The binder, a nanobody, covers a mostly helical surface of a CinA family protein from Gammaproteobacteria. Nonpolar side chains and a glutamate lie along the helices, bordered by loops and by strands that carry charged residues.

Target sequence: MPETEIVRICEHIGIRLRELGGHLVTVESCTGGGIAWHITSVSGSSDWFDRSLVTYSNRAKTELAGVPEVLIDEHGAVSEQTAVAMAEGGMAFSGADFALSVTGIAGPDGGSEEKPVGTVCFAWSHRGPGDFRVVETDTRRFPGSRNDVRLASILHALAGFSSMLDRVGNRQGS

Starting nanobody: QVQLQESGGGLVQAGGSLRLSCAASGNTARLGIRGWYRQAPGKEREFVAAILYTGMTFYADSVKGRFTISRDNAKNTVYLQMNSLKPEDTAVYYCASGAGRYWGQGTQVTVSS

Here is the predicted structure of the unmutated complex.
């Protein structure tokens, strides 16, 4: 059921990105590469999907995506601020036109009162007019097991990206 | 490739101010998160400040309230306004993109007592 919905979303993303002429980079943490795995299970995704950075550790966020260590120290690895920096970094690393990022607490351990298990932060980014960057964020708390949280995160990341592309495409199509 | 060039360093008395600039050129699509680092003689390079495209800023504790990072996206230039300078701020200041994926050549700041 979620796999069927993910395939439909990825097919829609592909249609929109081919129309826009753009490529996507993903920057994953708690999803462990699952977003990239689902994207690449869809035939033709190489036309619009560039790469994924699996920044599982805090060190990897800094080394691969350029997330400043002080940002992680101040806001935590699971924060909208870290998600934004991951997306900005992935876009810069790859040169891609679009980015999405996911960082969260899949559990069963790692939660706190402020950020309980199931807390996941997202960022979606694209290049706007004049090389300006546009960023959207969201924070969710998903129920269930570690795998439930990871799968919900994959679905939400892709659905949010698809929705952003619709808004971008409508502006350019007008 | 990205090229980073610092300017604005020099000699200043304690309590004084300097403004550093870092111009980026080349493939600006590859510009990552911009920041400033510094290295005093015999010490490791340390973080000073960073700025995201969203305008969000981050500072080392040693410079909070005295230094301000800003950016002009149209010019691909990042600035570091350094106020209330102390002899301890004496260092070579480096601008960086992507937390050190790209570095400038560095500019010397010397604060005399």
């Amino acid at each position: 059921m979620p796999e069927t919905e993910i395939v439909r979303i990825c097919e829609h993303i592909g249609i929109r990105l081919r129309e826009l002429g753009g490529h996507l980079v993903t920057v994953e943490s708690c999803t462990g590469g699952g977003i990239a795995w689902h994207i690449t299970s869809v035939s033709g995704s190489s036309d619009w999907f560039d790469r994924s950075l699996v920044t599982y550790s805090n060190r990897a966020k800094t080394e691969l995506a350029g997330v400043p260590e002080v940002l992680i120290d101040e806001h935590g690895a699971v924060s909208e601020q870290t998600a934004v920096a991951m997306a900005e970094g992935g876009m810069a690393f790859s040169g891609a036109d679009f980015a999405l990022s996911v960082t969260g607490i899949a559990g069963p351990d790692g939660g706190s009162e402020e950020k309980p298990v199931g807390t996941v932060c997202f960022a979606w980014s694209h290049r706007g007019p004049g090389d300006f960057r546009v960023v959207e964020t969201d924070t969710r708390r998903f129920p269930g097991s570690r795998n439930d949280v990871r799968l919900a995160s994959i679905l939400h990341a892709l659905a949010g990206f698809s929705s952003m592309l619709d808004r971008v495409g409508n502006r350019q199509g007008s | 490739q990205v090229q980073l060039q610092e300017s604005g360093g020099g000699l200043v008395q304690a309590g004084g101010s300097l403004r550093l600039s870092c111009a980026a050129s080349g493939n600006t699509a590859r510009l990552g998160i911009r920041g400033w680092y510094r290295q005093a003689p015999g010490k490791e390079r340390e973080f000073v400040a960073a700025i995201l495209y969203t305008g969000m800023t981050f500072y080392a504790d040693s410079v909070k309230g005295r230094f301000t990072i800003s950016r002009d996206n149209a010019k691909n230039t990042v600035y570091l306004q350094m106020n209330s300078l102390k002899p301890e701020d004496t260092a070579v200041y480096y601008c960086a993109s992507g937390a050190g994926r790209y570095w400038g050549q560095g500019t010397q700041v010397t604060v005399s007592s």

All structures and outcomes here are computed predictions, and no binding has been measured. Numbering is sequential along each chain, without an antibody scheme. Each trial swaps binder residues in the reference, the best design so far, and the contact partners named are always target residues.

## Trial 1: positions 32 and 99

The swaps are Gly32 to Tyr in CDR1 and Ala99 to Ile in CDR3. Gly32 grazes Ala92, and Ala99 rests on Gly66. The variant shows greatly reduced predicted binding. It cannot be placed reliably on the target, perhaps because one or both sites lack room.

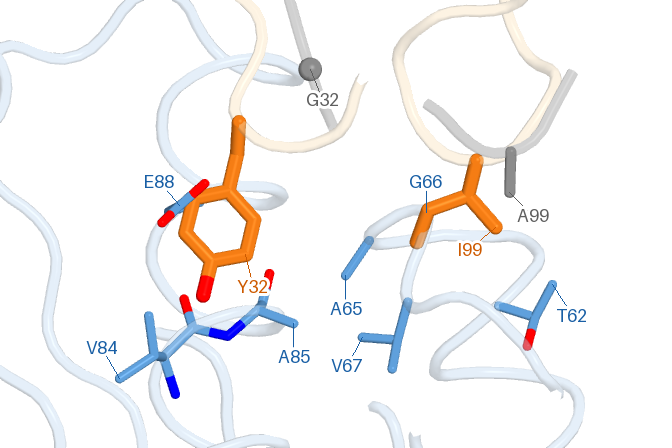
Gly32 to Tyr and Ala99 to Ile overlaid on the earlier pose near Gly66 and Glu88, with old side chains gray, new ones orange and target residues blue. The close-ups each come from a single predicted structure, whose polar contacts are dashed; the text counts only contacts that most of the models share.

## Trial 2: positions 29 and 58

Ala29 to Thr in CDR1 accompanies Phe58 to Ala in CDR2. The Ala29 backbone hydrogen-bonds to Arg127, while Phe58 covers Val70, Leu71 and His75. Carrying both, the modelled complex appears more stable and becomes the reference. Thr29 packs against Arg127, Ala58 keeps only Leu71, and framework Phe47 gains Pro68. Removing the ring may let the binder settle better, though either swap could be responsible.

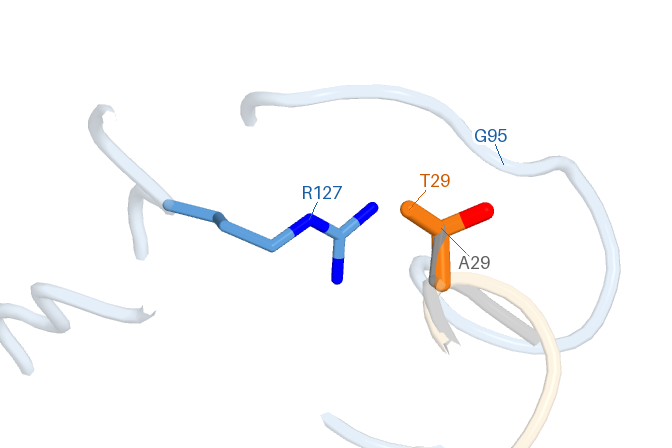
Ala29 to Thr beside target Gly95 and Arg127.

## Trial 3: positions 30 and 50

Arg30 to Lys in CDR1 joins Ala50 to Leu in CDR2. Arg30 hydrogen-bonds to the Phe93 backbone and touches Gly95; Ala50 sits on Pro68. The prediction classes this mutant as strongly affinity-reducing. No dependable pose emerges. Lysine may not reproduce arginine's hydrogen bonding, or leucine may crowd Pro68.

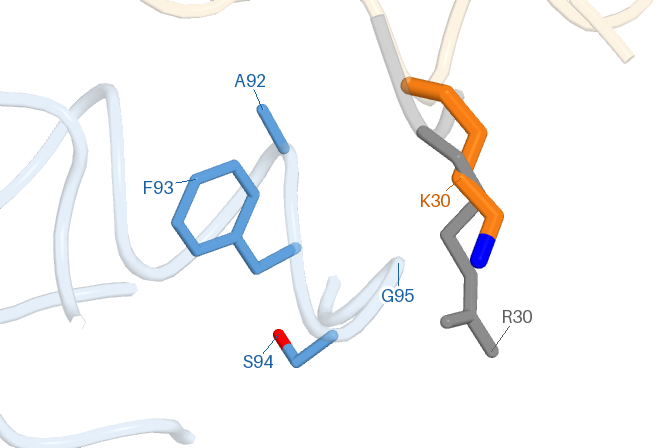
Arg30 to Lys near target Phe93, Ser94 and Gly95.

## Trial 4: positions 53 and 56

CDR2 receives Tyr53 to Thr and Met56 to Arg. Tyr53 lies against Arg133 and hydrogen-bonds to Glu88 and the Asp131 backbone; Met56 touches Gln81 and Val84. The pair seems to diminish predicted affinity sharply. The binder's placement becomes uncertain, possibly from losing the ring or putting a charge beside nonpolar Val84.

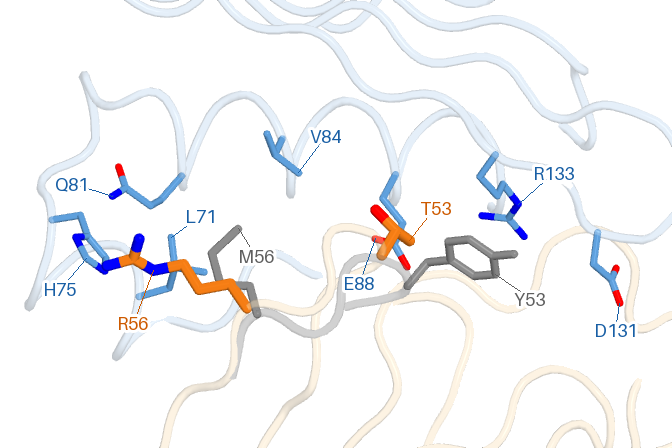
Tyr53 to Thr and Met56 to Arg overlaid on the earlier pose near target Val84 and Arg133.

## Trial 5: positions 52 and 58

Leu52 to Phe comes with Ala58 to Tyr, both in CDR2. Leu52 nestles against Val84, Ala85 and Glu88, and Ala58 against Leu71. Expected affinity after these swaps is much reduced. Without a trustworthy pose, we can only suspect that the rings are too bulky for this helical surface.

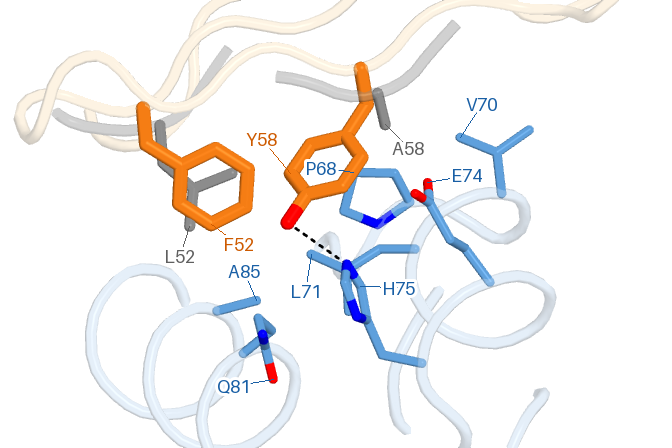
Leu52 to Phe and Ala58 to Tyr near target Leu71 and Ala85.

## Trial 6: positions 30 and 52

Arg30 to Asp replaces the residue meeting Phe93 and Gly95, and Leu52 to Phe the one meeting Val84, Ala85 and Glu88. The variant shows far weaker computed binding. Its contacts cannot be read with confidence. Aspartate cannot donate hydrogen bonds as arginine does, and Phe52, shared with trial 5, is also suspect.

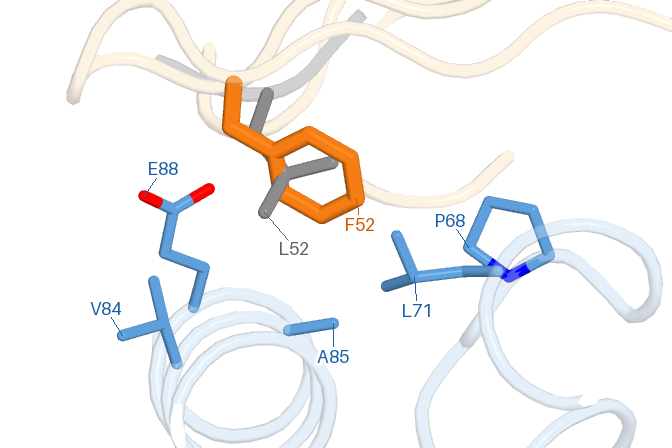
Leu52 to Phe beside target Val84, Ala85 and Glu88.

## Trial 7: positions 50 and 58

Ala50 to Phe and Ala58 to Trp change residues resting on Pro68 and Leu71, respectively. With both, the modelled complex appears far less stable than the reference. Phe50 touches Pro68 and Val70, while Trp58 touches Leu71 and Gln81 and hydrogen-bonds to His75. Binder Phe47 loses Pro68, suggesting that the rings make their contacts at the expense of overall fit.

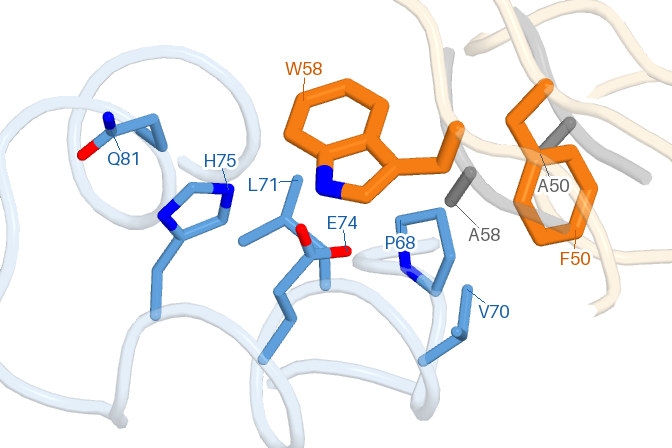
Ala50 to Phe and Ala58 to Trp near target Pro68, Leu71 and His75.

## Trial 8: positions 32 and 53

Gly32 to Glu is paired with Tyr53 to Leu. Gly32 brushes Glu88 and Ala92; Tyr53 engages Glu88, Asp131 and Arg133. The mutant is predicted to be strongly affinity-reducing. No convincing arrangement is found. Glu32 may be crowded or repelled by Glu88, and leucine lacks tyrosine's flat face and hydroxyl.

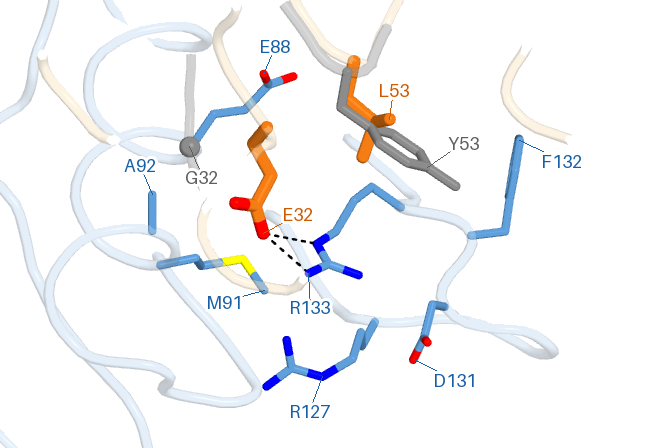
Gly32 to Glu and Tyr53 to Leu near target Glu88 and Arg133.

## Trial 9: positions 54 and 56

The CDR2 swaps are Thr54 to Ala and Met56 to Ile. Thr54 touches Val135, and Met56 touches Gln81 and Val84. Together they seem to enhance predicted affinity, and both enter the reference. The Ala54 backbone hydrogen-bonds to Glu88, while Ile56 keeps methionine's partners. A smaller residue 54 may let the loop approach Glu88, or the stiffer isoleucine may pack more readily.

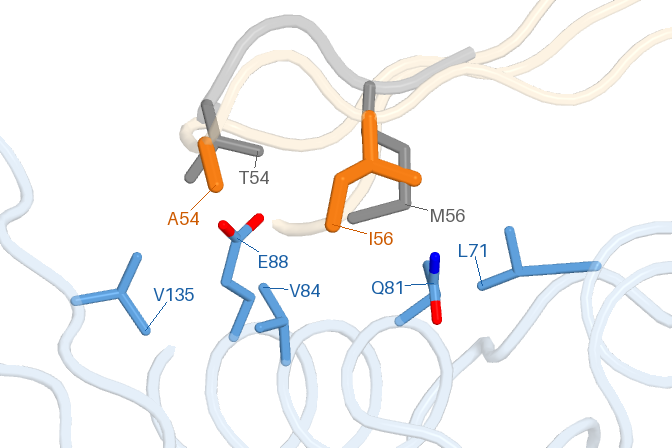
Thr54 to Ala and Met56 to Ile near target Val84, Glu88 and Val135.

## Trial 10: positions 33 and 58

Ile33 to Met in CDR1 accompanies Ala58 to Phe. Ile33 spans Pro68 and Ala85, and Ala58 meets Leu71. Computed affinity afterwards is greatly reduced. Met33 keeps only Pro68, Phe58 touches Val70 and Leu71, and binder Ala50 loses Pro68. The ring may be lifting its neighbour away.

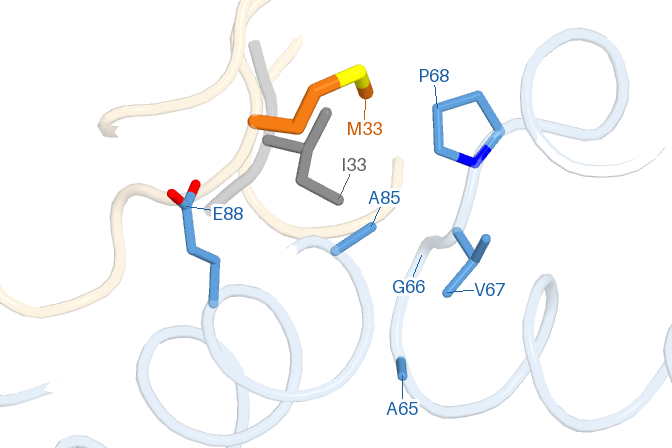
Ile33 to Met near target Pro68 and Ala85.

## Trial 11: positions 31 and 33

CDR1 receives Leu31 to Phe and Ile33 to Ser. Leu31 skims Ala92, while Ile33 contacts Pro68 and Ala85. The variant shows reduced predicted binding. The Phe31 backbone hydrogen-bonds to Arg133, and Ser33 keeps Pro68 and bonds to the Gly66 backbone. Binder Tyr53 also gains hydrogen bonds, and Leu52 trades Glu88 for Leu71. The new polar contacts may not repay the packing lost at Ala85.

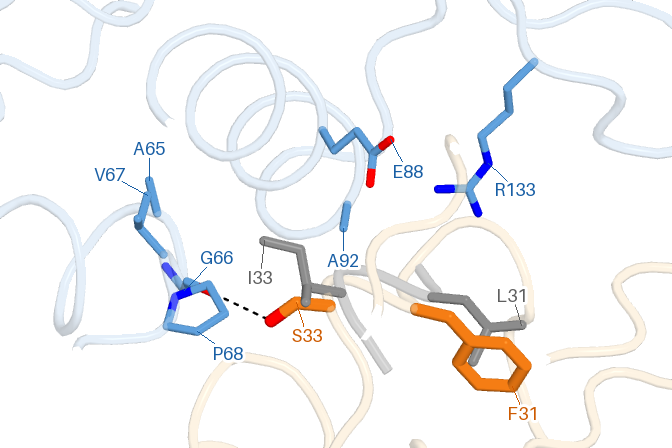
Leu31 to Phe and Ile33 to Ser near target Gly66, Pro68 and Arg133.

## Trial 12: positions 57 and 101

Thr57 to Asn in CDR2 joins Arg101 to Ser in CDR3. Thr57 just reaches Leu71, and Arg101 leans on Phe93. Carrying these, the modelled complex appears less stable. Neither new residue holds a lasting contact, although framework Lys64 gains a salt bridge to Glu74. Serine is probably too short to cover Phe93.

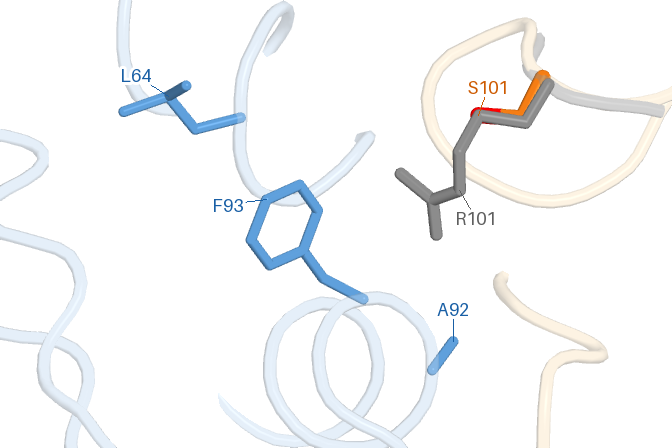
Arg101 to Ser near target Phe93.

## Trial 13: positions 29 and 58

Thr29 to Lys and Ala58 to Phe replace residues touching Arg127 and Leu71, respectively. The prediction classes the mutant as affinity-reducing. Lys29 keeps Arg127 and forms a salt bridge with Asp97, and Phe58 contacts Leu71 and His75. Despite added packing elsewhere, binder Ala50 again loses Pro68, which casts suspicion on the ring.

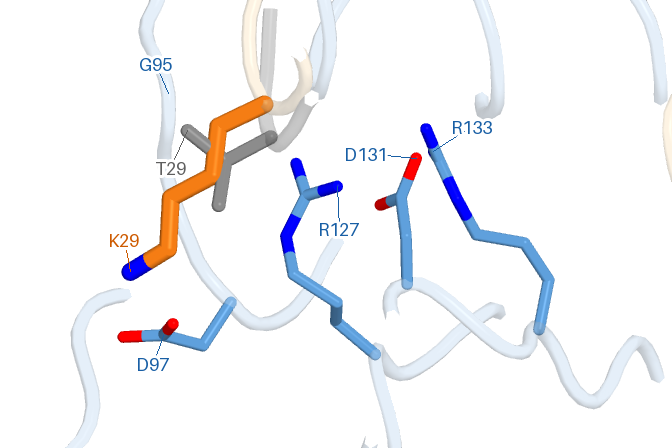
Thr29 to Lys near target Asp97 and Arg127.

## Trial 14: positions 29 and 54

The swaps are Thr29 to Pro and Ala54 to Asn. Thr29 lies against Arg127, and the Ala54 backbone bonds to Glu88. They seem to diminish predicted affinity greatly. Pro29 still touches Arg127, and binder Tyr53 gains a bond to the Asp131 backbone. Asn54, like the original threonine, meets Val135 instead of Glu88. That lost bond, or proline's constraint on CDR1, may be the cost.

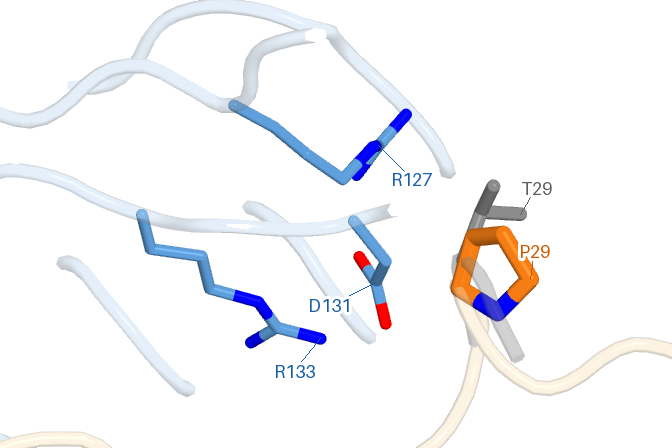
Thr29 to Pro near target Arg127 and Asp131.

## Trial 15: positions 29 and 52

Thr29 to Ser comes with Leu52 to Val. Thr29 contacts Arg127, and Leu52 contacts Val84, Ala85 and Glu88. Expected affinity after the pair is reduced. The Ser29 backbone bonds to Arg127. Val52 keeps Val84 and Ala85 but misses Glu88, which binder Ile33 now touches, and Ala54 loses its Glu88 bond. The shorter valine may shift CDR2.

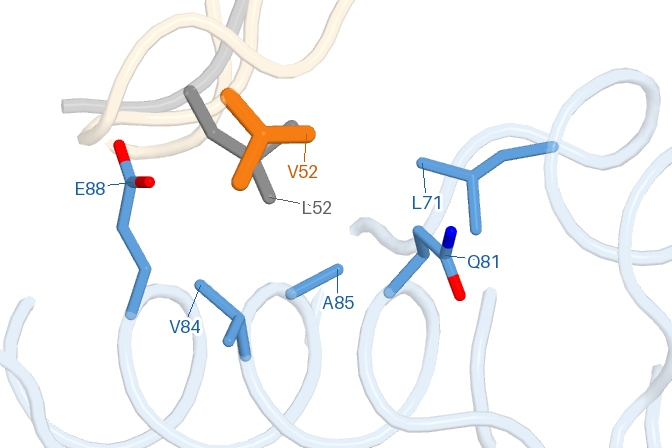
Leu52 to Val beside target Val84, Ala85 and Glu88.

## Trial 16: positions 98 and 101

CDR3 receives Gly98 to Asn and Arg101 to Lys. Gly98 has no consistent partner, while Arg101 rests on Phe93. The variant shows improved predicted binding and becomes the reference. Both new residues touch Phe93, and binder Ala99 regains Gly66, though Thr29 stops packing against Arg127. Fuller coverage of Phe93 is a plausible explanation.

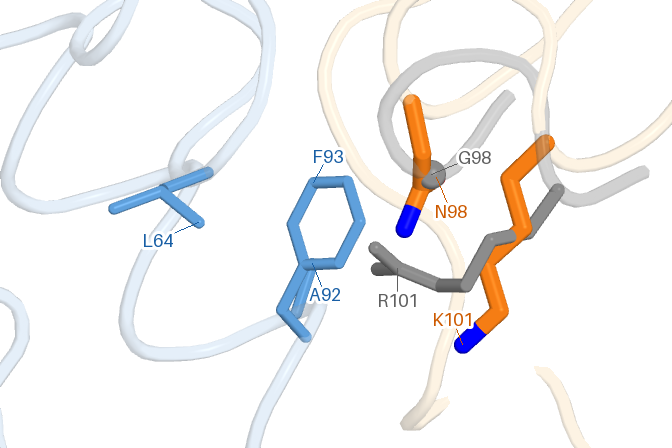
Gly98 to Asn and Arg101 to Lys near target Phe93.

## Trial 17: positions 32 and 53

Gly32 to Gln accompanies Tyr53 to His. Gly32 grazes Ala92, and Tyr53 both packs against and hydrogen-bonds to Glu88 and Arg133. With these swaps, the modelled complex appears far less stable. Gln32 touches Glu88 and Ala92. His53 keeps the backbone bond to Glu88 and touches Arg133 without bonding to it. Binder Thr28, Arg30 and Asn98 lose contacts with Asp131, Ser94 and Phe93, respectively, so bulk at 32 may displace the loops.

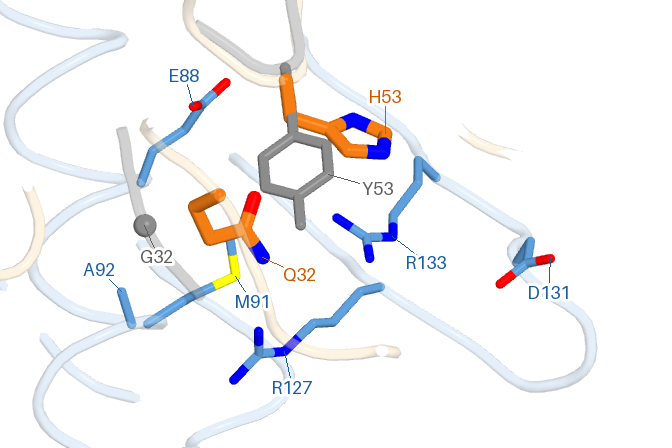
Gly32 to Gln and Tyr53 to His near target Glu88, Ala92 and Arg133.

## What the target favors

The best design comes from trial 16 and is predicted to bind far better than the start. It carries Ala29 to Thr, Thr54 to Ala, Met56 to Ile, Phe58 to Ala, Gly98 to Asn and Arg101 to Lys.

Final sequence: QVQLQESGGGLVQAGGSLRLSCAASGNTTRLGIRGWYRQAPGKEREFVAAILYAGITAYADSVKGRFTISRDNAKNTVYLQMNSLKPEDTAVYYCASNAGKYWGQGTQVTVSS

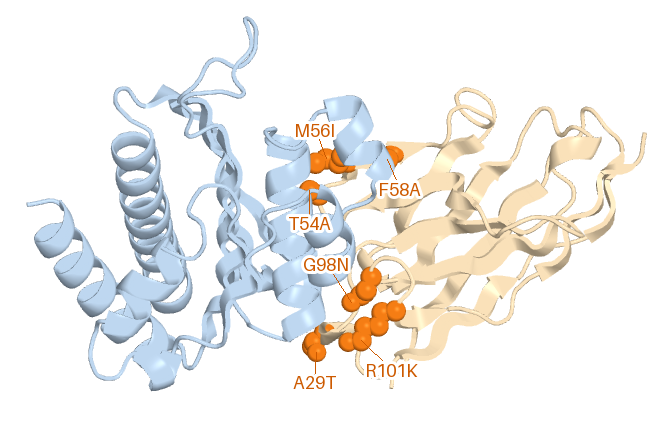
The final complex, with the target pale blue, the binder pale orange and the changed side chains as orange spheres.

Because every swap has a companion, preferences at single positions remain inferences. On the helical surface, the predictions favor branched aliphatic side chains: Ile33 on Pro68 and Ala85, Leu52 on Val84, Ala85 and Glu88, and Ile56 on Gln81 and Val84. Around them they favor small residues, namely Gly32, Ala50, Ala58 and Ala54, whose backbone joins that of Tyr53 in bonding to Glu88.

At the margins, they favor tyrosine at 53 against Arg133, arginine at 30 bonding to the backbone of Phe93 and Ser94, and Asn98 with a long side chain at 101 covering Phe93. They argue against rings at 50, 52 or 58, enlarging 32 or 54, and shortening 33 or 52, even when the swap brings new contacts.